The target is phosphoglycolate phosphatase from Sulfuracidifex.

Target sequence: MKLAVWLDGVIYRIKLDEKLYEIYKNGSREIPSPPSAELHPDYGVLRKYERDMAILSPFSEEDTGKLVEIARLRPSFVISNSGKTKPSIEPYKRLFEVSGWDPLDVVSLGSSPLDLLSSRFYDSRVRVLCVNRGERCDRYSPTFVIDELNDMERALKVLRVI

Starting minibinder: SFEEDAQRLAEIAEERGISLSIDQRRALVAILLYEKDQGEDPLEELEDPEGREQFANIFVNAEFVEEDDEEAKEELLDLLREFVRKYFQ

A model of the two together, with the target as the first chain:
Amino acid sequence: MKLAVWLDGVIYRIKLDEKLYEIYKNGSREIPSPPSAELHPDYGVLRKYERDMAILSPFSEEDTGKLVEIARLRPSFVISNSGKTKPSIEPYKRLFEVSGWDPLDVVSLGSSPLDLLSSRFYDSRVRVLCVNRGERCDRYSPTFVIDELNDMERALKVLRVI
Amino acid sequence: SFEEDAQRLAEIAEERGISLSIDQRRALVAILLYEKDQGEDPLEELEDPEGREQFANIFVNAEFVEEDDEEAKEELLDLLREFVRKYFQ
């Protein structure tokens, strides 16, 4: 099983959907700077999966690198924003190009509607696990919903991917 | 419900000779739902020249249509406008 995790909502307490959607809708190539934000208290659960994990980020390569370093995570892949990000297909297109992963082996972990839209625009065979961070990704028909990352292992077993 | 909206969109598309994959119809419904959740009026946007251009950009970015295929853009715009007017208010 491979895991694709969004940095800005799942790992950090960052809510950027409104701005990212405006960038997307206007066809802009703007890359936002991350606001000052805290890590979610349950993010450390992700360390268990680091060897088979990719981090997806709406921020530049430089800013993404700093945020990943602060989180002390060592994912196998990091996909940063080069002018096109969620809800476009670009993050997942780039991930599968560089990783060689099979979409059928991937569970994507998101917290916002744009996270689900991005994977769904690319390939609906990517399963989407929605963590409830108050952004209502549950409204967008995810594969499964959890209230916190501590429930992730149980969810992965229910989905029969571990 | 989300799935009922996606099925309805696909049915209207078929009547217009437009084939929408499962991924395409779910993505389009999700965009429309997101618009409403942000307090926007998708029908008003799909009737306004600027709003229509923004939605056409979405279609191109999602690779539903080619950037230079104005006819395909107009077909999807008119489809979405009809769907929103009839079923998504």
């Amino acid at each position: 099983m491979k895991l694709a995790v969004w940095l800005d909502g799942v790992i950090y307490r960052i809510k950027l959907d409104e701005k990212l959607y405006e960038i997307y809708k206007n066809g802009s190539r703007e890359i936002p700077s991350p606001p000052s934000a805290e890590l979610h208290p349950d993010y450390g659960v992700l360390r268990k999966y680091e060897r088979d994990m990719a981090i997806l980020s709406p921020f530049s390569e430089e800013d993404t690198g700093k945020l990943v370093e602060i989180a002390r995570l060592r994912p196998s892949f990091v996909i940063s924003n080069s002018g096109k990000t969620k809800p476009s297909i670009e993050p997942y297109k780039r991930l599968f190009e560089v990783s060689g992963w099979d979409p059928l082996d991937v569970v994507s972990l998101g917290s916002s509607p744009l996270d689900l839209l991005s994977s769904r625009f690319y390939d609906s065979r990517v399963r989407v696990l929605c963590v409830n961070r108050g952004e209502r990704c549950d409204r967008y028909s995810p594969t499964f919903v959890i209230d916190e990352l501590n429930d992730m292992e149980r969810a992965l077993k229910v989905l029969r991917v571990i | 419900s989300f799935e009922e909206d996606a099925q309805r969109l696909a049915e209207i598309a078929e009547e217009r000779g437009i084939s929408l994959s499962i991924d395409q119809r779910r993505a389009l419904v999700a965009i429309l739902l997101y618009e409403k959740d942000q307090g926007e009026d998708p029908l008003e946007e799909l009737e306004d020249p600027e709003g229509r251009e923004q939605f056409a950009n979405i279609f191109v970015n999602a690779e539903f249509v080619e950037e230079d295929d104005e006819e395909a853009k107009e077909e999807l715009l008119d489809l979405l406008r009809e769907f929103v007017r009839k079923y998504f208010q």

All structures and binding effects here are computed, not measured at the bench.

The binder bearing F2M, A27I and I58K is predicted to fall far behind the starting design. The original residues touch target S141, F121 and the Y24/K25 pair, respectively. A lysine beside target K25 may be repelled, but there is no reliable pose to check this against.

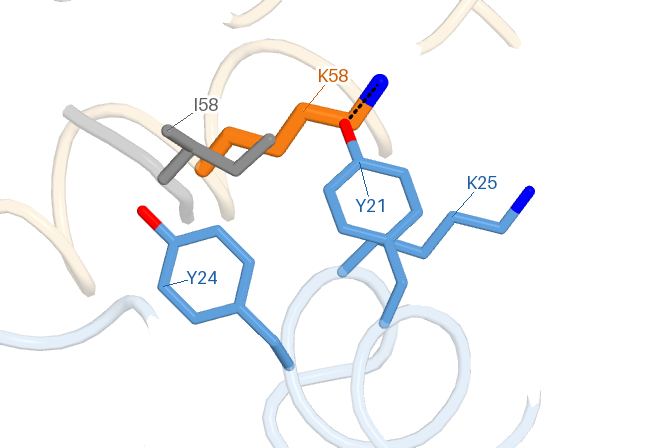
I58K beside target Y21, Y24 and K25, with the old side chain gray, the new one orange and target residues blue. Dashes in these pictures mark polar contacts in a single prediction; the text goes by what most predictions agree on, which may be fewer bonds.

Predicted binding after R26K, L33M and A62G is about the same. In helix 2, K26 still touches target R120 without the close approach of like charges, while M33 keeps target Y140 but loses R139. G62 gives up target F121. The starting design remains the current lead.

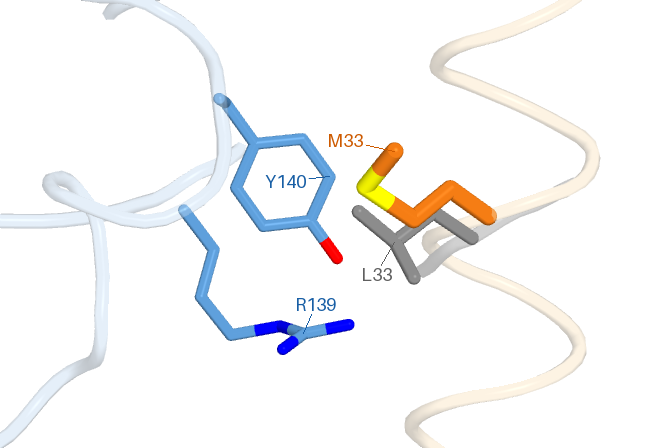
L33M beside target R139 and Y140.

With D37N and N61L, modelled binding worsens sharply, and no dependable pose emerges. Binder D37 had a salt bridge to target R139 and a hydrogen bond to Y140, while N61 rested on target Y24. Losing the charge is a plausible cost, though N61L could also be responsible.

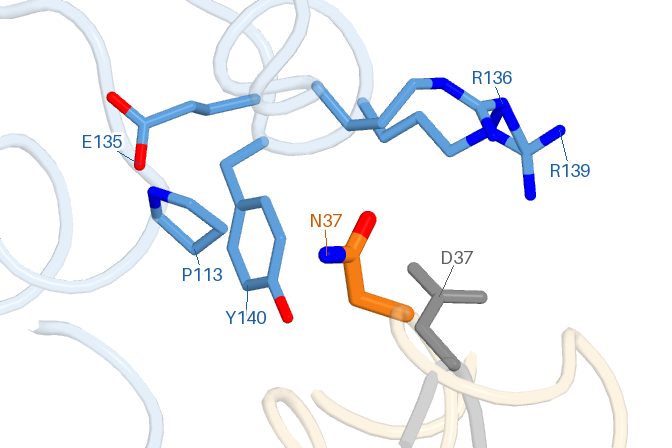
D37N near target P113, R139 and Y140.

The R26L, A30I and I58V variant's predicted grip is tighter than before. L26 removes a positive charge beside target R120, and I30 reaches beyond target L117 to R120 and Y140. In helix 4, V58 adds a backbone hydrogen bond to target Y24, and binder F55 picks up target K25. Less repulsion and fuller packing may both help. All three replacements carry forward.

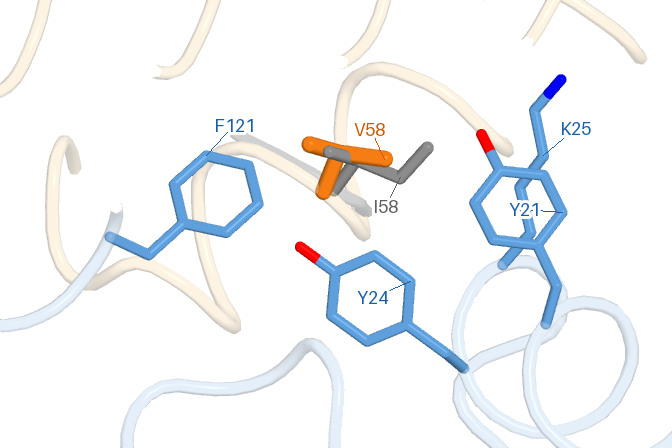
I58V among target Y21, Y24, K25 and F121.

Modelling suggests that with A27V, Y34L and E45A the binder loses much of its affinity. V27 drops target R120, L34 misses the tyrosine's contacts with target P113, L114 and L117, and A45 forfeits helix 3's salt bridge to target K25. The pose also shifts, so blame is hard to assign.

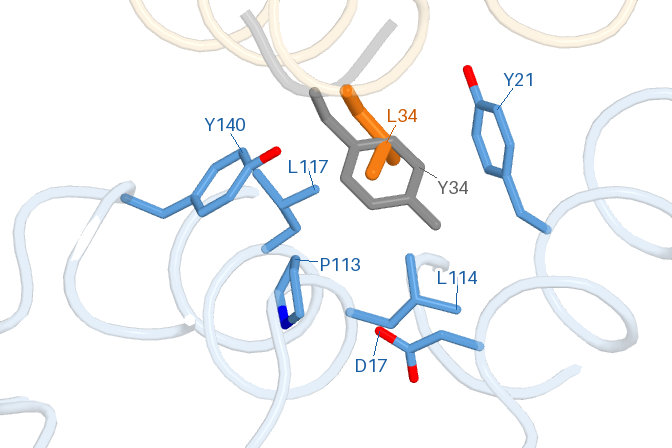
Y34L with target Y21, P113, L114, L117 and Y140.

The binder bearing D23S, A27G and I31N, all in helix 2, is predicted to far outperform the current lead. S23 keeps both hydrogen bonds to target S124 while removing a negative charge beside target D123. G27 only grazes the target, and binder L28 now reaches target F121, perhaps because glycine leaves room. N31 still packs against target L117 and F121 but adds hydrogen bonds to Y21 and Y24, whose hydroxyls suit an amide. This becomes the current lead.

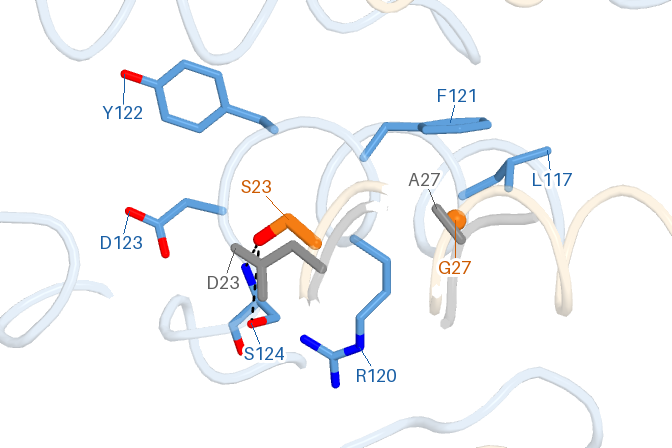
D23S and A27G near target R120, F121, D123 and S124.

Computed binding after F2I, K36H and N61D is essentially unchanged, so none is kept. I2 retains target Y140 and S141, and position 36 has no lasting contact either way. D61 gains a salt bridge to target K84 and hydrogen bonds to S88 and I89, possibly offset by lost bonds to target Y24 and K25.

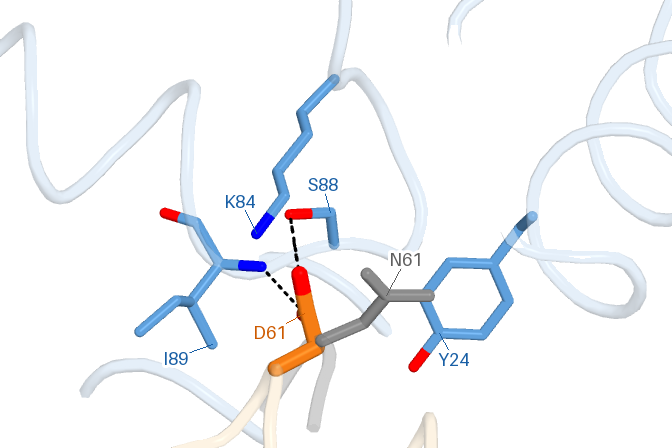
N61D with target Y24, K84, S88 and I89.

With G27N, I30V and E63D, predicted binding worsens greatly. N27 bonds to the backbone of target R120, but binder S23 loses its bonds to target S124 and binder L28 leaves target F121, which suggests crowding. The shorter V30 no longer reaches target R120, and D63 loses the loop's salt bridge to target K93.

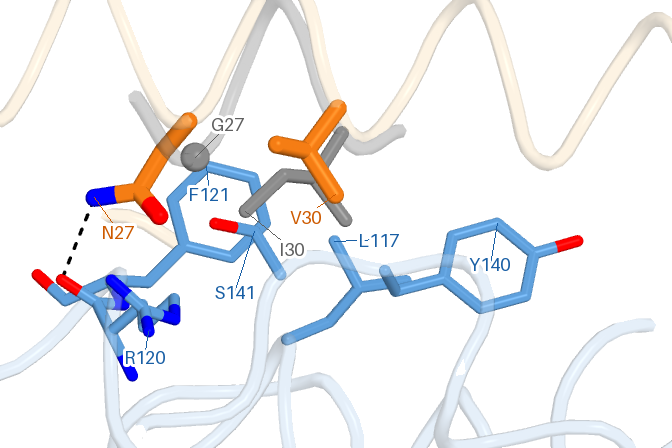
I30V and G27N near target L117, R120, F121 and Y140.

The I30Y, Q54W and F55N variant's modelled grip is far looser. Y30 adds a hydrogen bond to target S141, W54 keeps target K25 and N26, and N55 gives up only a glancing contact. The cost may lie elsewhere, as binder S23, L28 and N31 lose contacts with target S124, F121 and Y24, respectively.

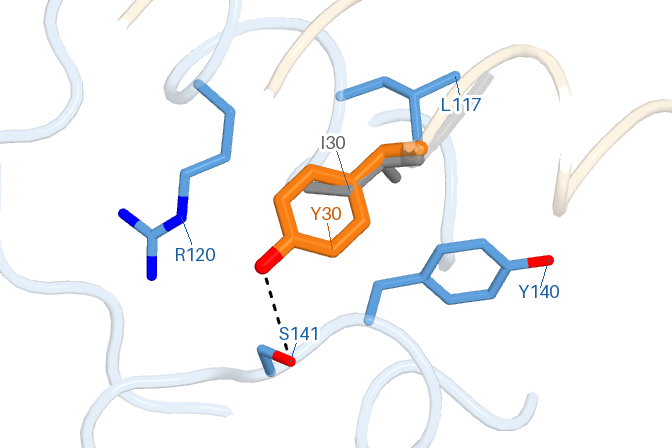
I30Y among target L117, R120, Y140 and S141.

Modelling suggests that S23H, F55W and N61W together cost a great deal of affinity. Binder S23 and N61 had been hydrogen bonded to target S124 and Y24, respectively. Bulky rings may not fit there, though the variant cannot be placed reliably enough to tell.

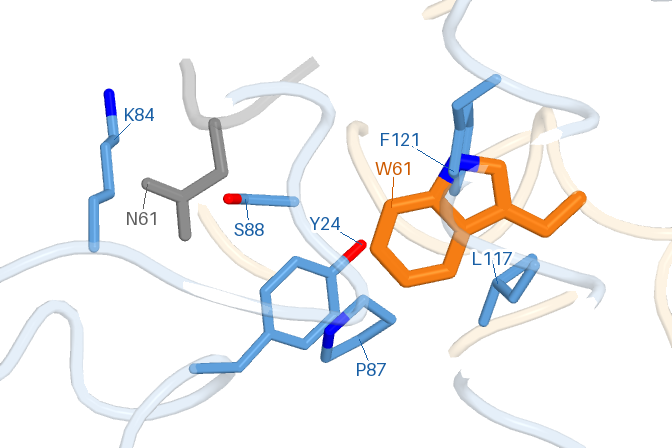
N61W laid onto the earlier design's pose, near target Y24, K84 and S88.

The binder bearing L26I, I30T and E63I is predicted to trail the current lead badly. I26 touches target R120 and T30 hydrogen bonds to it, but T30 loses target Y140. I63 abandons target I89 and the K93 salt bridge, and binder N31 and N61 lose their bonds to target Y24. The new contacts apparently cannot compensate.

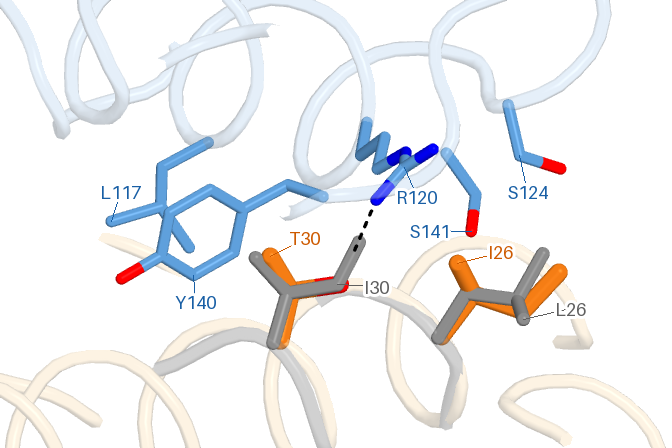
I30T and L26I near target L117, R120, S124 and Y140.

Predicted binding after F2I and F64I is stronger. In helix 1, I2 keeps target Y140 and S141. The loop's I64 largely withdraws from target F121, while binder V58 gains that ring and F55 regains target K25. The smaller loop residue may let helix 4 settle, but neither replacement is tested alone. Both enter the current lead.

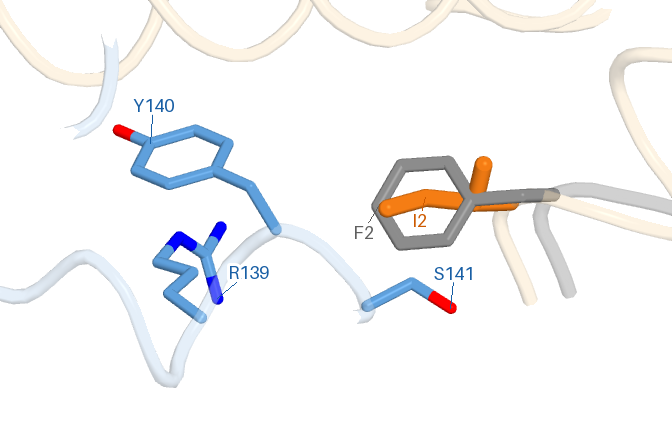
F2I beside target R139, Y140 and S141.

With S23D, L33Y and Y34D, computed binding deteriorates severely, leaving no trustworthy pose. D23 restores an acid near target D123, Y33 enlarges a residue lying on target Y140, and D34 puts a charge where a ring covered target Y21, P113, L114 and Y140. Any of these could hurt.

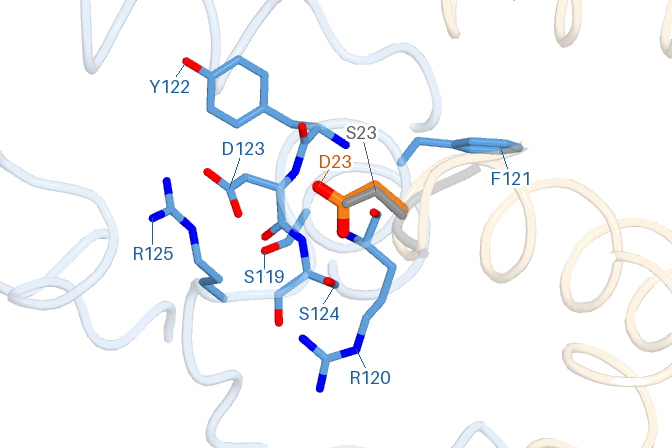
S23D laid onto the earlier design's pose, near target D123 and S124.

The N31W and I64Y variant's expected grip is much looser. W31 contacts target Y21, L117 and F121 but lacks the asparagine's two hydrogen bonds. Y64 returns a ring to target F121, while binder L28 loses that contact and F55 and V58 leave target K25. The extra bulk may disrupt neighbouring packing.

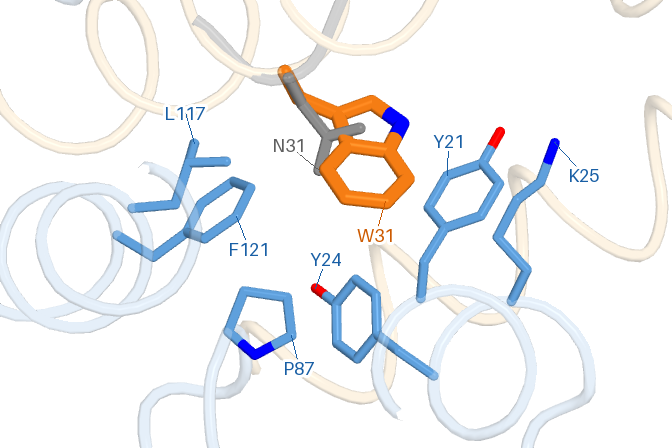
N31W among target Y21, Y24, L117 and F121.

Modelling suggests that with L28A and F55L the binder loses affinity. A28 scarcely reaches target F121, L55 lets go of target K25, and binder N31 loses its bond to target Y24. Despite some gains elsewhere, the smaller side chains seem to leave useful surface uncovered.

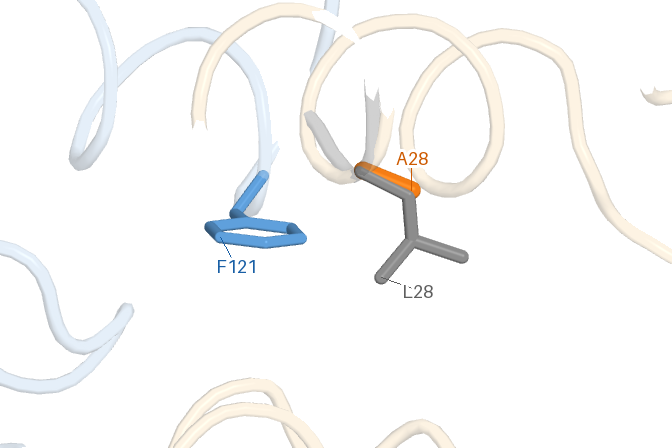
L28A beside target F121.

The binder bearing I2M and L33A is predicted to perform like the current lead, which stays. Both new residues still touch target Y140, although M2 loses target S141. These positions appear fairly tolerant.

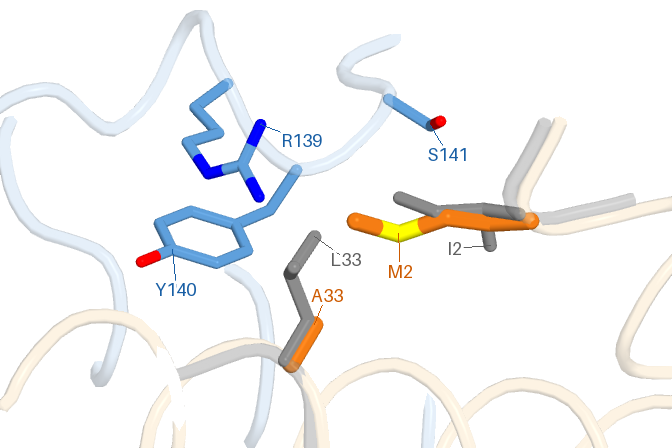
I2M and L33A near target R139, Y140 and S141.

Modelled binding after L33F, V58E and N61V is far weaker. F33 keeps target Y140. E58 bonds to target Y21 but loses K25 and F121, and may pay for bringing a charge among aromatic rings. V61 loses target S88 and the hydrogen bonds to the backbones of Y24 and I89.

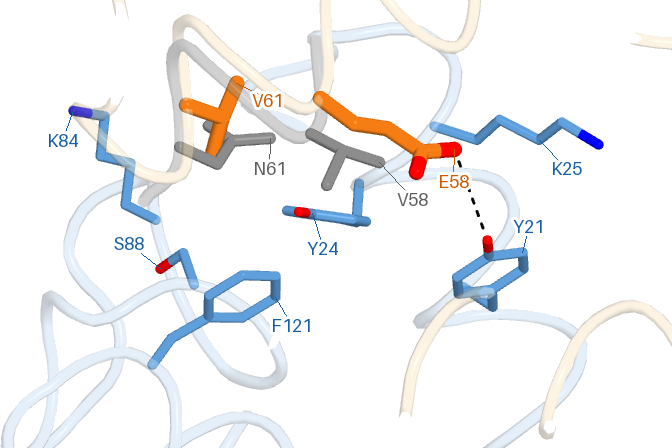
N61V and V58E near target Y21, Y24, K25, S88 and F121.

The best design overall carries F2I, D23S, R26L, A27G, A30I, I31N, I58V and F64I, and is predicted to bind far better than the start.

Final sequence: SIEEDAQRLAEIAEERGISLSISQRLGLVINLLYEKDQGEDPLEELEDPEGREQFANVFVNAEIVEEDDEEAKEELLDLLREFVRKYFQ

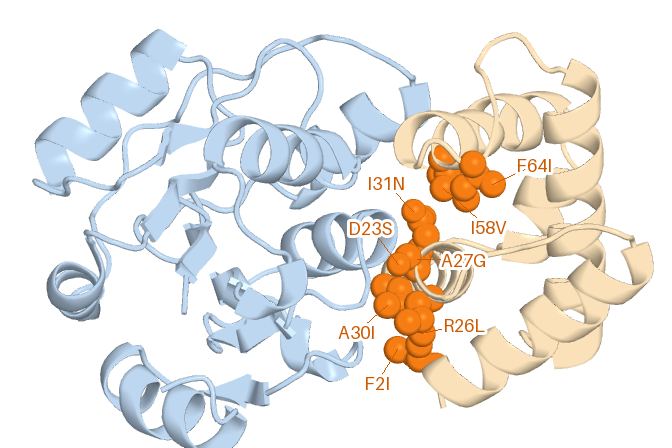
The final complex, with the target pale blue, the binder pale orange and side chains that differ from the start as orange spheres.

The predictions favor compact side chains around target Y21, Y24, L117 and F121: glycine at binder position 27, a hydrogen-bonding asparagine at 31, and aliphatic residues at 28, 58 and 64. They also favor isoleucine at 30 to span target L117, R120 and Y140, and a small neutral hydroxyl at 23 for target S124. The best designs retain aromatic Y34 and F55, a small polar residue at 61, and acids at 35, 37, 45 and 63 facing target K25, R139 and K93. Binder positions 2 and 33 allow more freedom.

Since replacements always come in groups, these preferences are inferences. They argue against like charges beside target K25, R120 or D123, bulky rings at binder positions 23, 30, 31 or 61, and new hydrogen bonds bought at the expense of existing packing.